User: How can a helical minibinder hold a patch made largely of loops, where nonpolar side chains and exposed backbone lie among charged groups? The target is acylphosphatase from Marinobacter nauticus.

Target sequence: MTINRWHLLVSGKVQGVYYRASTEQKARELGLTGWVRNLPDGRVEIVAEGEPLQLKALHEWCHEGPERAVVDEVAAQELPATQEFTDFRTTH

Starting binder: SEIERLYYEIKEVLNELKEEIEEAKDEIMDEEEYIEYEAFYEEFVDELEFIVEYYAEGGDAEIALNALKRILKGLKEFREEFLEKRRKRQ

The predicted pose of the binder on its target:
Amino acid sequence: MTINRWHLLVSGKVQGVYYRASTEQKARELGLTGWVRNLPDGRVEIVAEGEPLQLKALHEWCHEGPERAVVDEVAAQELPATQEFTDFRTTH
Amino acid sequence: SEIERLYYEIKEVLNELKEEIEEAKDEIMDEEEYIEYEAFYEEFVDELEFIVEYYAEGGDAEIALNALKRILKGLKEFREEFLEKRRKRQ
């Protein structure tokens, strides 16, 4: 079992469009842990841990998002996994 | 201030949207559709509360102002889409 950690910053029309809740649902379906939050500058920030294929699937989904989202960019950075998360949740 | 004006304008549109969603609940949408619209309403409420707290805790005034403008614009667009859909079903 390989656990990786990804930090994602999503830009575009991504707040007020159910993006956080949709991310939470998608991450749970993929078996990922971590969190998602809105940033004051209008971006959505995601930290996710899990298997590489599931993280890639989340990353690909982030470019689409929920129906009302208009995603301009998804900036991704791989980080050392900490395995500190037990669920995936929306946070502040 | 402009921040206060935007806050109250957003609150007014939120109240209007809530009433409009409740009015449509039993006549033009099913339970699943109602839950979806209610979830979008709650998303806007949460977004407003987050920015208000950010500003109250000493956040950058210009960032807060821009966020409120973004919230208001998104909220008005969402409400107009809802009302258009409601009109087409009447």

Expert: It has to cover nonpolar surface while compensating polar groups for the water they lose. The binder's second helix runs along the target's Gln15 to Arg20 stretch and reaches Pro40, while its third helix meets the target's Pro40, Lys13 and Arg68. All structures and effects here come from computation, not experiment.

User: What does F40Y do in the binder's second helix?

Expert: Predicted affinity is essentially unchanged. Phe40 rests against the target's Val17, Tyr18 and Arg68, and tyrosine keeps Val17 and Arg68 but loses Tyr18. The added hydroxyl brings no evident benefit, so the starting design stays.

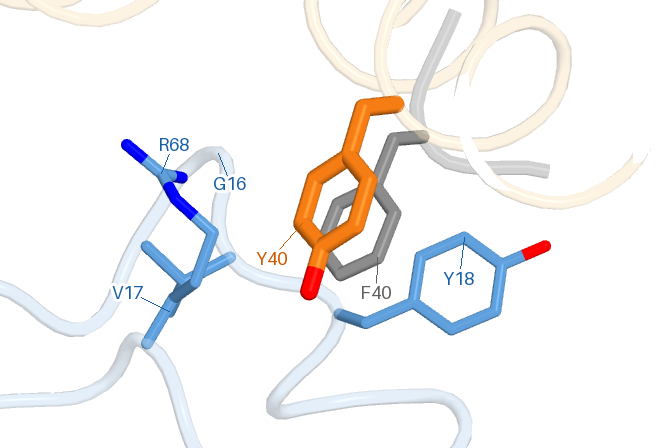
F40Y near the target's Gly16, Val17, Tyr18 and Arg68, with the old side chain gray, the new one orange and target residues blue. Here and below, any dashes link polar atoms that lie close in one sampled model; the text follows the consensus of the predictions, so the two can differ.

User: What about F44N, one turn along?

Expert: This candidate comes out behind in the prediction. Phe44 covers the target's Gly16, which asparagine only grazes. The binder's Phe40 also loses Val17, and its Glu47 loses Gln15 and a hydrogen bond to the Gly16 backbone, although Phe50 gains the target's His92. Glycine leaves backbone exposed, and a broad ring probably covers it better than a small amide.

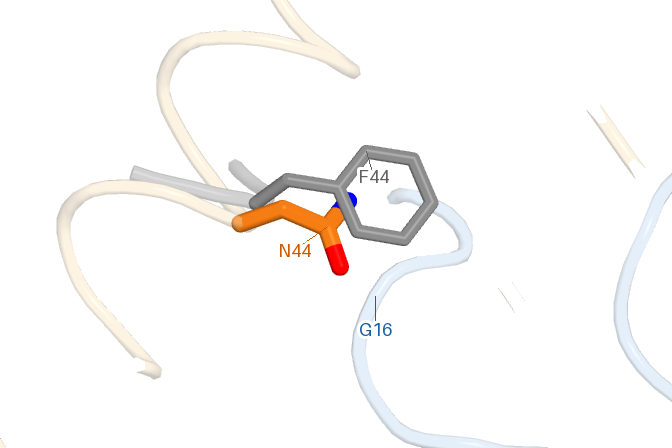
F44N beside the target's Gly16.

User: And E43V+E47Q, on the same helix?

Expert: Predicted affinity decreases sharply, and no reliable binding arrangement emerges. In the starting design, Glu43 lies against the target's Tyr18 and forms a salt bridge with Arg20, while Glu47 meets Gln15 and the Gly16 backbone. Valine cannot form that bridge, but the loss cannot be assigned to either replacement alone.

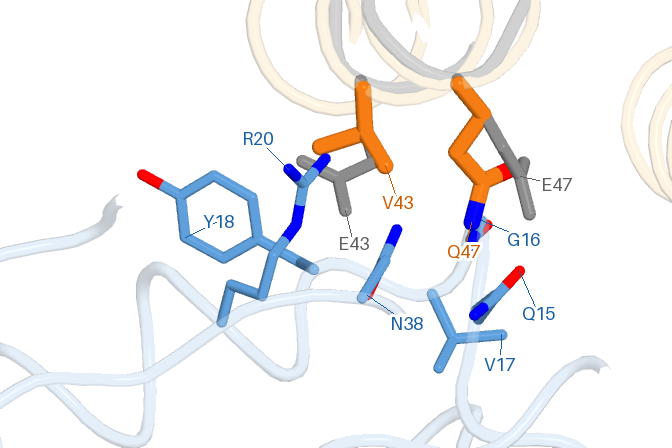
E43V+E47Q laid onto the earlier design's pose, with the target's Gln15, Gly16, Val17, Tyr18, Arg20 and Asn38.

User: How does R70E fare in the third helix?

Expert: It falls far behind in the prediction, with the binder's placement left uncertain. Arg70 donates a hydrogen bond to the backbone of the target's Pro40. Glutamate cannot donate to that carbonyl, and it would bring negative charge near the target's Asp41.

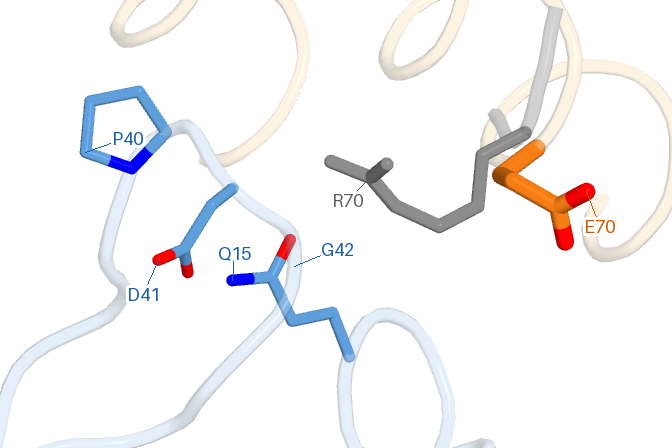
R70E with the target's Gln15, Pro40, Asp41 and Gly42.

User: What happens with E81S, farther along that helix?

Expert: Predicted affinity decreases. Glu81 forms a salt bridge with the target's Arg68, which the short, neutral serine scarcely reaches. A new hydrogen bond from the binder's Glu47 to the target's Asn38 apparently does not compensate. The starting design remains the best design so far.

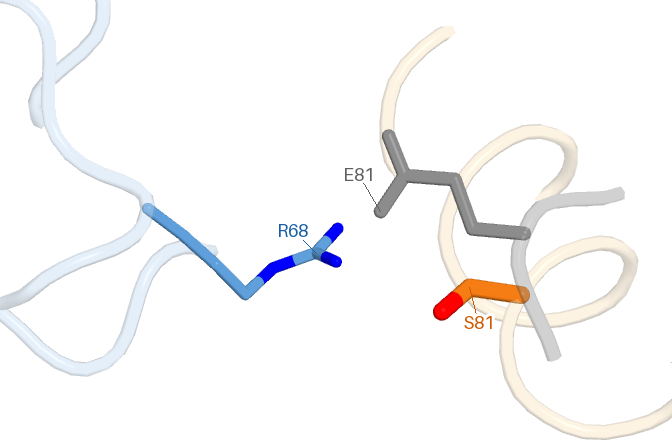
E81S beside the target's Arg68.

User: What does E36L+A61K do?

Expert: The pair comes out ahead in the prediction and is carried forward in the best design so far. Neither position, in the second and third helices respectively, touches the target steadily before or after, and the binder's Glu43 loses its contact with Tyr18. The contacts do not explain the gain, and neither replacement can be credited separately.

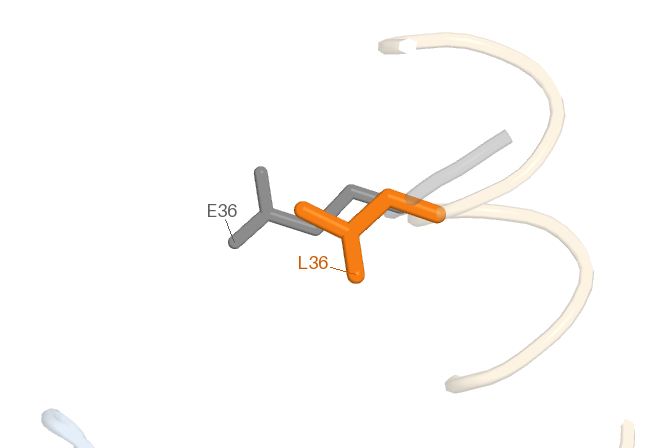
E36L, with no target residue close enough to be drawn.

User: On that design, what is the effect of R70G?

Expert: Predicted affinity decreases greatly. Here Arg70 both bonds to the target's Pro40 backbone and leans on Gly42, whereas glycine makes no lasting contact. The binder's Leu36 picks up Tyr18 and its Glu43 picks up Gly16, but the missing arginine seems to matter more. Glycine may also loosen the helix.

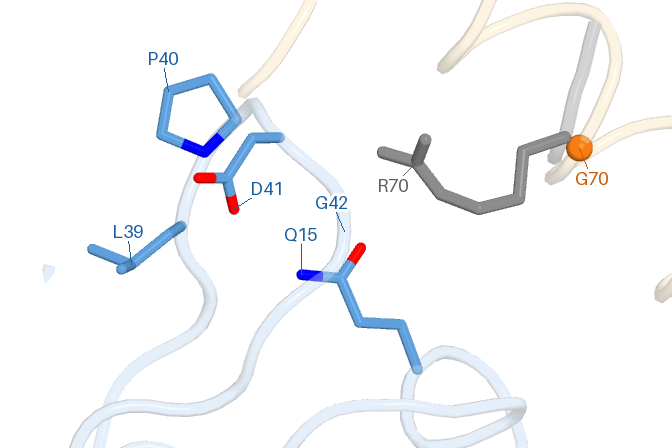
R70G with the target's Gln15, Leu39, Pro40, Asp41 and Gly42.

User: And F40Y in this background?

Expert: It comes out about level in the prediction. Tyrosine now keeps the phenylalanine's contacts with the target's Val17, Tyr18 and Arg68, and the binder's Leu36 also reaches Tyr18. Either ring appears to serve, and Phe40 stays.

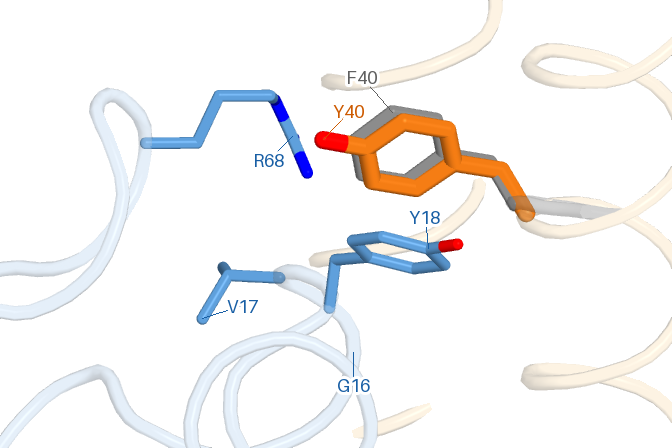
F40Y among the target's Gly16, Val17, Tyr18 and Arg68.

User: How about D46E+F78H, one replacement in each contacting helix?

Expert: The prediction puts this candidate far behind. Asp46 forms a salt bridge with the target's Arg20, but the longer glutamate hardly meets it. Phe78 lies against the target's Arg68, and histidine trades that packing for a hydrogen bond. Either change could be responsible, though the lost bridge shows that keeping a charge need not keep its pairing.

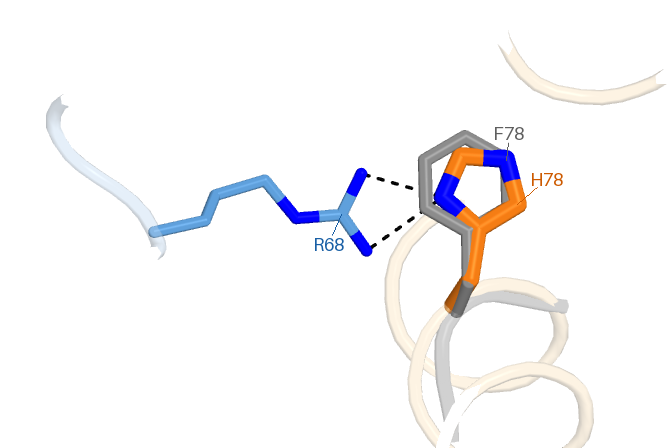
F78H beside the target's Arg68.

User: What does E81P do?

Expert: Predicted affinity decreases. The salt bridge to the target's Arg68 disappears and proline makes no steady contact, although the binder's Glu43 regains Tyr18. Proline can disturb a helix, but since serine also comes out behind here, the lost charge pair is the simpler shared explanation.

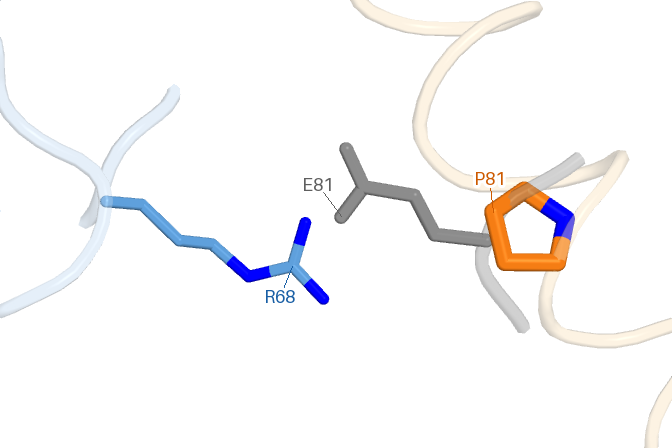
E81P near the target's Arg68.

User: What if the binder's Glu43 is shortened, with E43D?

Expert: That comes out behind in the prediction. Aspartate keeps the salt bridge to the target's Arg20, but the binder's Asp46 loses its own. Glutamate's extra length probably lets both acids engage the arginine together.

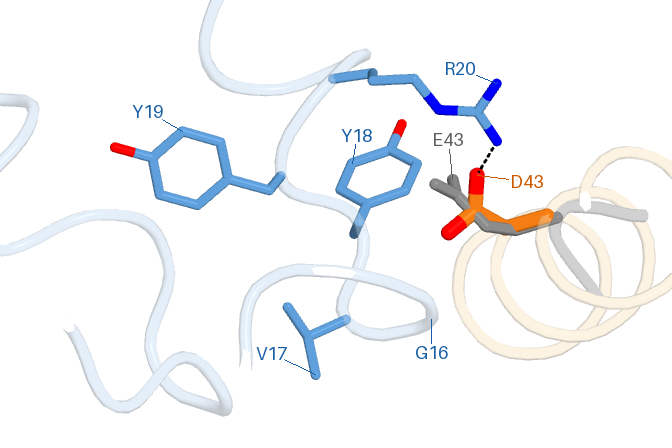
E43D with the target's Gly16, Val17, Tyr18, Tyr19 and Arg20.

User: And R70Q?

Expert: Predicted affinity decreases steeply, and the complex has no dependable modelled arrangement. Glutamine can donate hydrogen bonds, but it is shorter than arginine and uncharged. Taken with glutamate and glycine, it suggests that the site around the target's Pro40 and Gly42 needs arginine's reach, its charge or both.

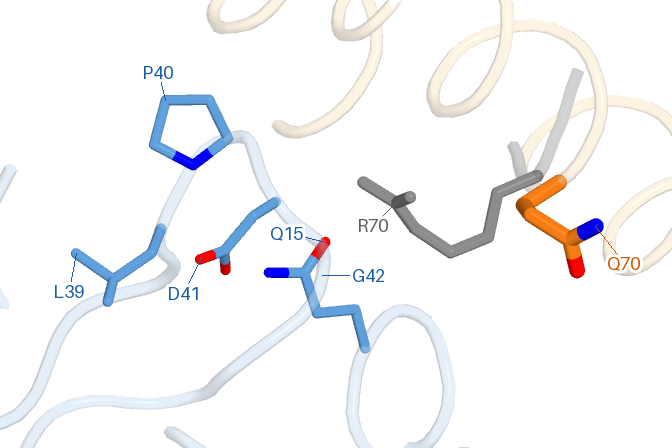
R70Q with the target's Gln15, Leu39, Pro40, Asp41 and Gly42.

User: How does F78W alone compare?

Expert: It ends up behind in the prediction. Phe78 sits against the target's Arg68, while tryptophan only brushes it despite its larger surface. Aromatic rings often pair well with arginine, so the difficulty is probably one of fit.

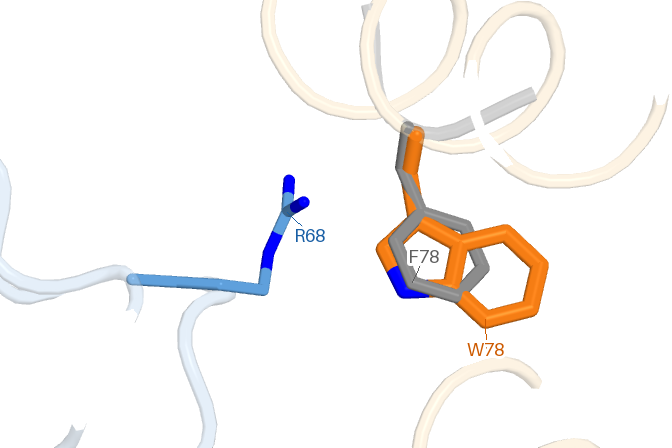
F78W beside the target's Arg68.

User: What about F50V, back in the second helix?

Expert: Predicted affinity decreases. Phe50 presses against the target's Pro40, whereas valine loses that contact and merely skims Asn38. Valine is nonpolar too, but it seems too short to cover the proline ring, and its branching is less suited to a helix.

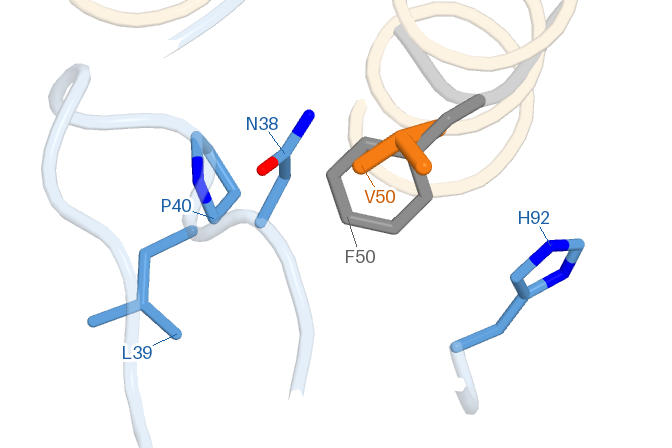
F50V with the target's Asn38, Leu39, Pro40 and His92.

User: What does E47P do?

Expert: It lands far behind in the prediction, without a trustworthy binding arrangement. Glu47 contacts the target's Gln15 and hydrogen-bonds to the Gly16 backbone. Proline lacks a backbone NH and may distort the middle of this contacting helix, so the result says little about whether glutamate itself is needed.

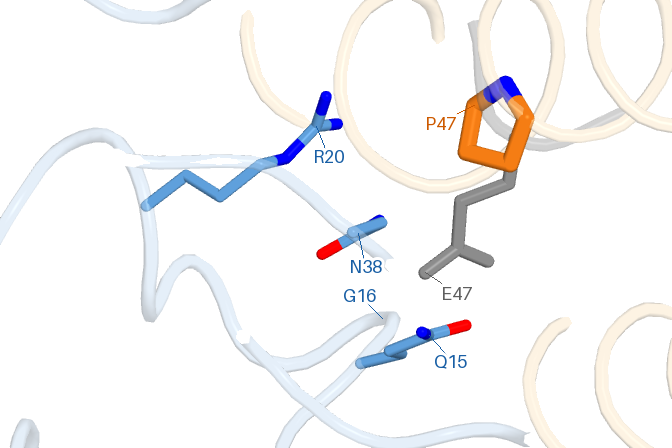
E47P with the target's Gln15, Gly16, Arg20 and Asn38.

User: And A39G, earlier in that helix?

Expert: Predicted affinity increases, and this candidate becomes the best design so far. The binder's Ala39 touches the target's Tyr18. Glycine has only a faint contact there, but the binder's Glu43 again settles against the ring. Removing the methyl group may give Tyr18 room to sit better, although glycine usually costs some helix stability.

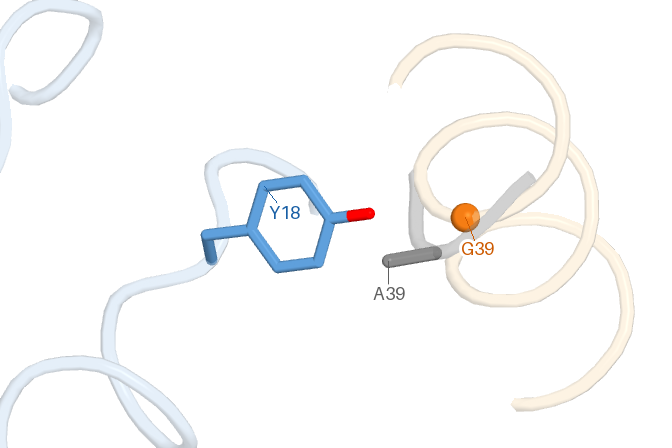
A39G beside the target's Tyr18.

User: With that in place, what does E47L do?

Expert: It comes out far ahead in the prediction and joins the best design so far. Leucine keeps the contact with the target's Gln15 and gives up the hydrogen bond to Gly16, while the binder's Phe50 gains the target's Leu39. That bond may not have repaid the cost of stripping water from a carboxylate. Leucine avoids this cost and, unlike proline, suits a helix. The earlier glutamine came paired with E43V, so it gives no separate test of removing the charge.

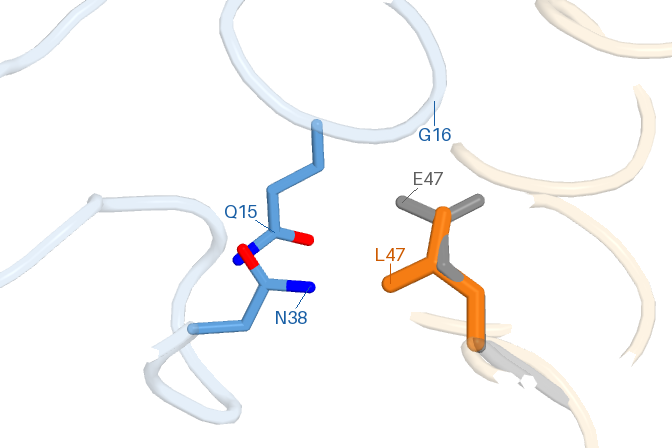
E47L with the target's Gln15, Gly16 and Asn38.

User: What about D26E, in a binder loop?

Expert: Predicted affinity stays about the same. Neither acid has a steady contact with the target, so the extra length has little evident effect, and Asp26 stays.

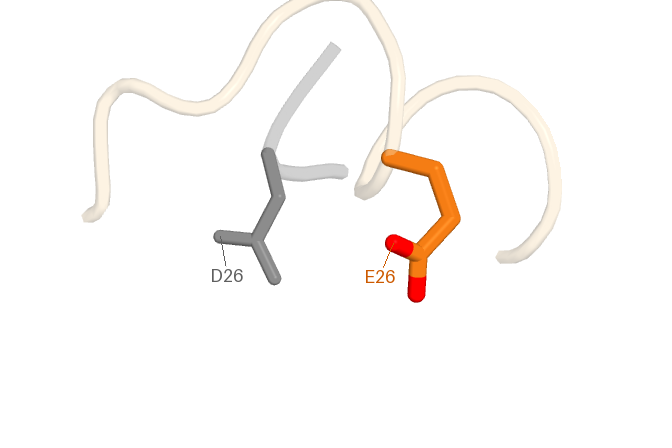
D26E, with no target residue close enough to be drawn.

User: Which design is best overall, and what does this target want from a binder?

Expert: The best carries E36L+A39G+E47L+A61K. It is far ahead of the start in predicted affinity, and its interface is modelled with confidence.

Final binder: SEIERLYYEIKEVLNELKEEIEEAKDEIMDEEEYILYEGFYEEFVDLLEFIVEYYAEGGDKEIALNALKRILKGLKEFREEFLEKRRKRQ

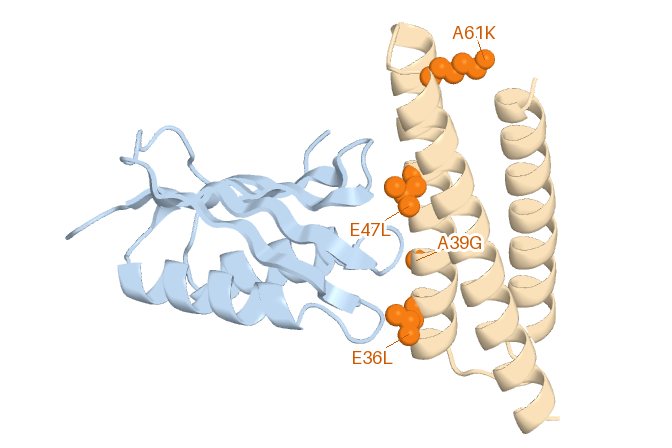
The whole final complex, with the target pale blue, the binder pale orange and side chains that differ from the start as orange spheres.

The predictions favor a largely nonpolar second helix along the target's loops. That means an aromatic ring at binder position 40 against Val17, Tyr18 and Arg68, phenylalanine at 44 over Gly16, leucine at 47 against Gln15, and phenylalanine at 50 across Asn38, Leu39, Pro40 and His92. Glycine at binder position 39 is favored beside the target's Tyr18, which in the final model also meets the binder's Leu36 and hydrogen-bonds to the backbone of Leu36 and Phe40.

They also favor polar partners of the right length. The binder's Arg70 bonds to the target's Pro40 backbone, and every replacement for it brings a large predicted loss. The binder's Glu43 and Asp46 share the target's Arg20, while its Glu81 and Phe78 meet Arg68. The binder's Ile51, Tyr54 and Ile63 around Pro40, and its Glu77 paired with Lys13, complete the interface but are untested.

The predictions argue against replacing the binder's Arg70, shrinking its rings at 44 or 50, enlarging the ring at 78, shortening Glu43, removing the acid at 81, or putting proline in the contacting helices. At binder position 47, they favor nonpolar packing even at the price of a hydrogen bond.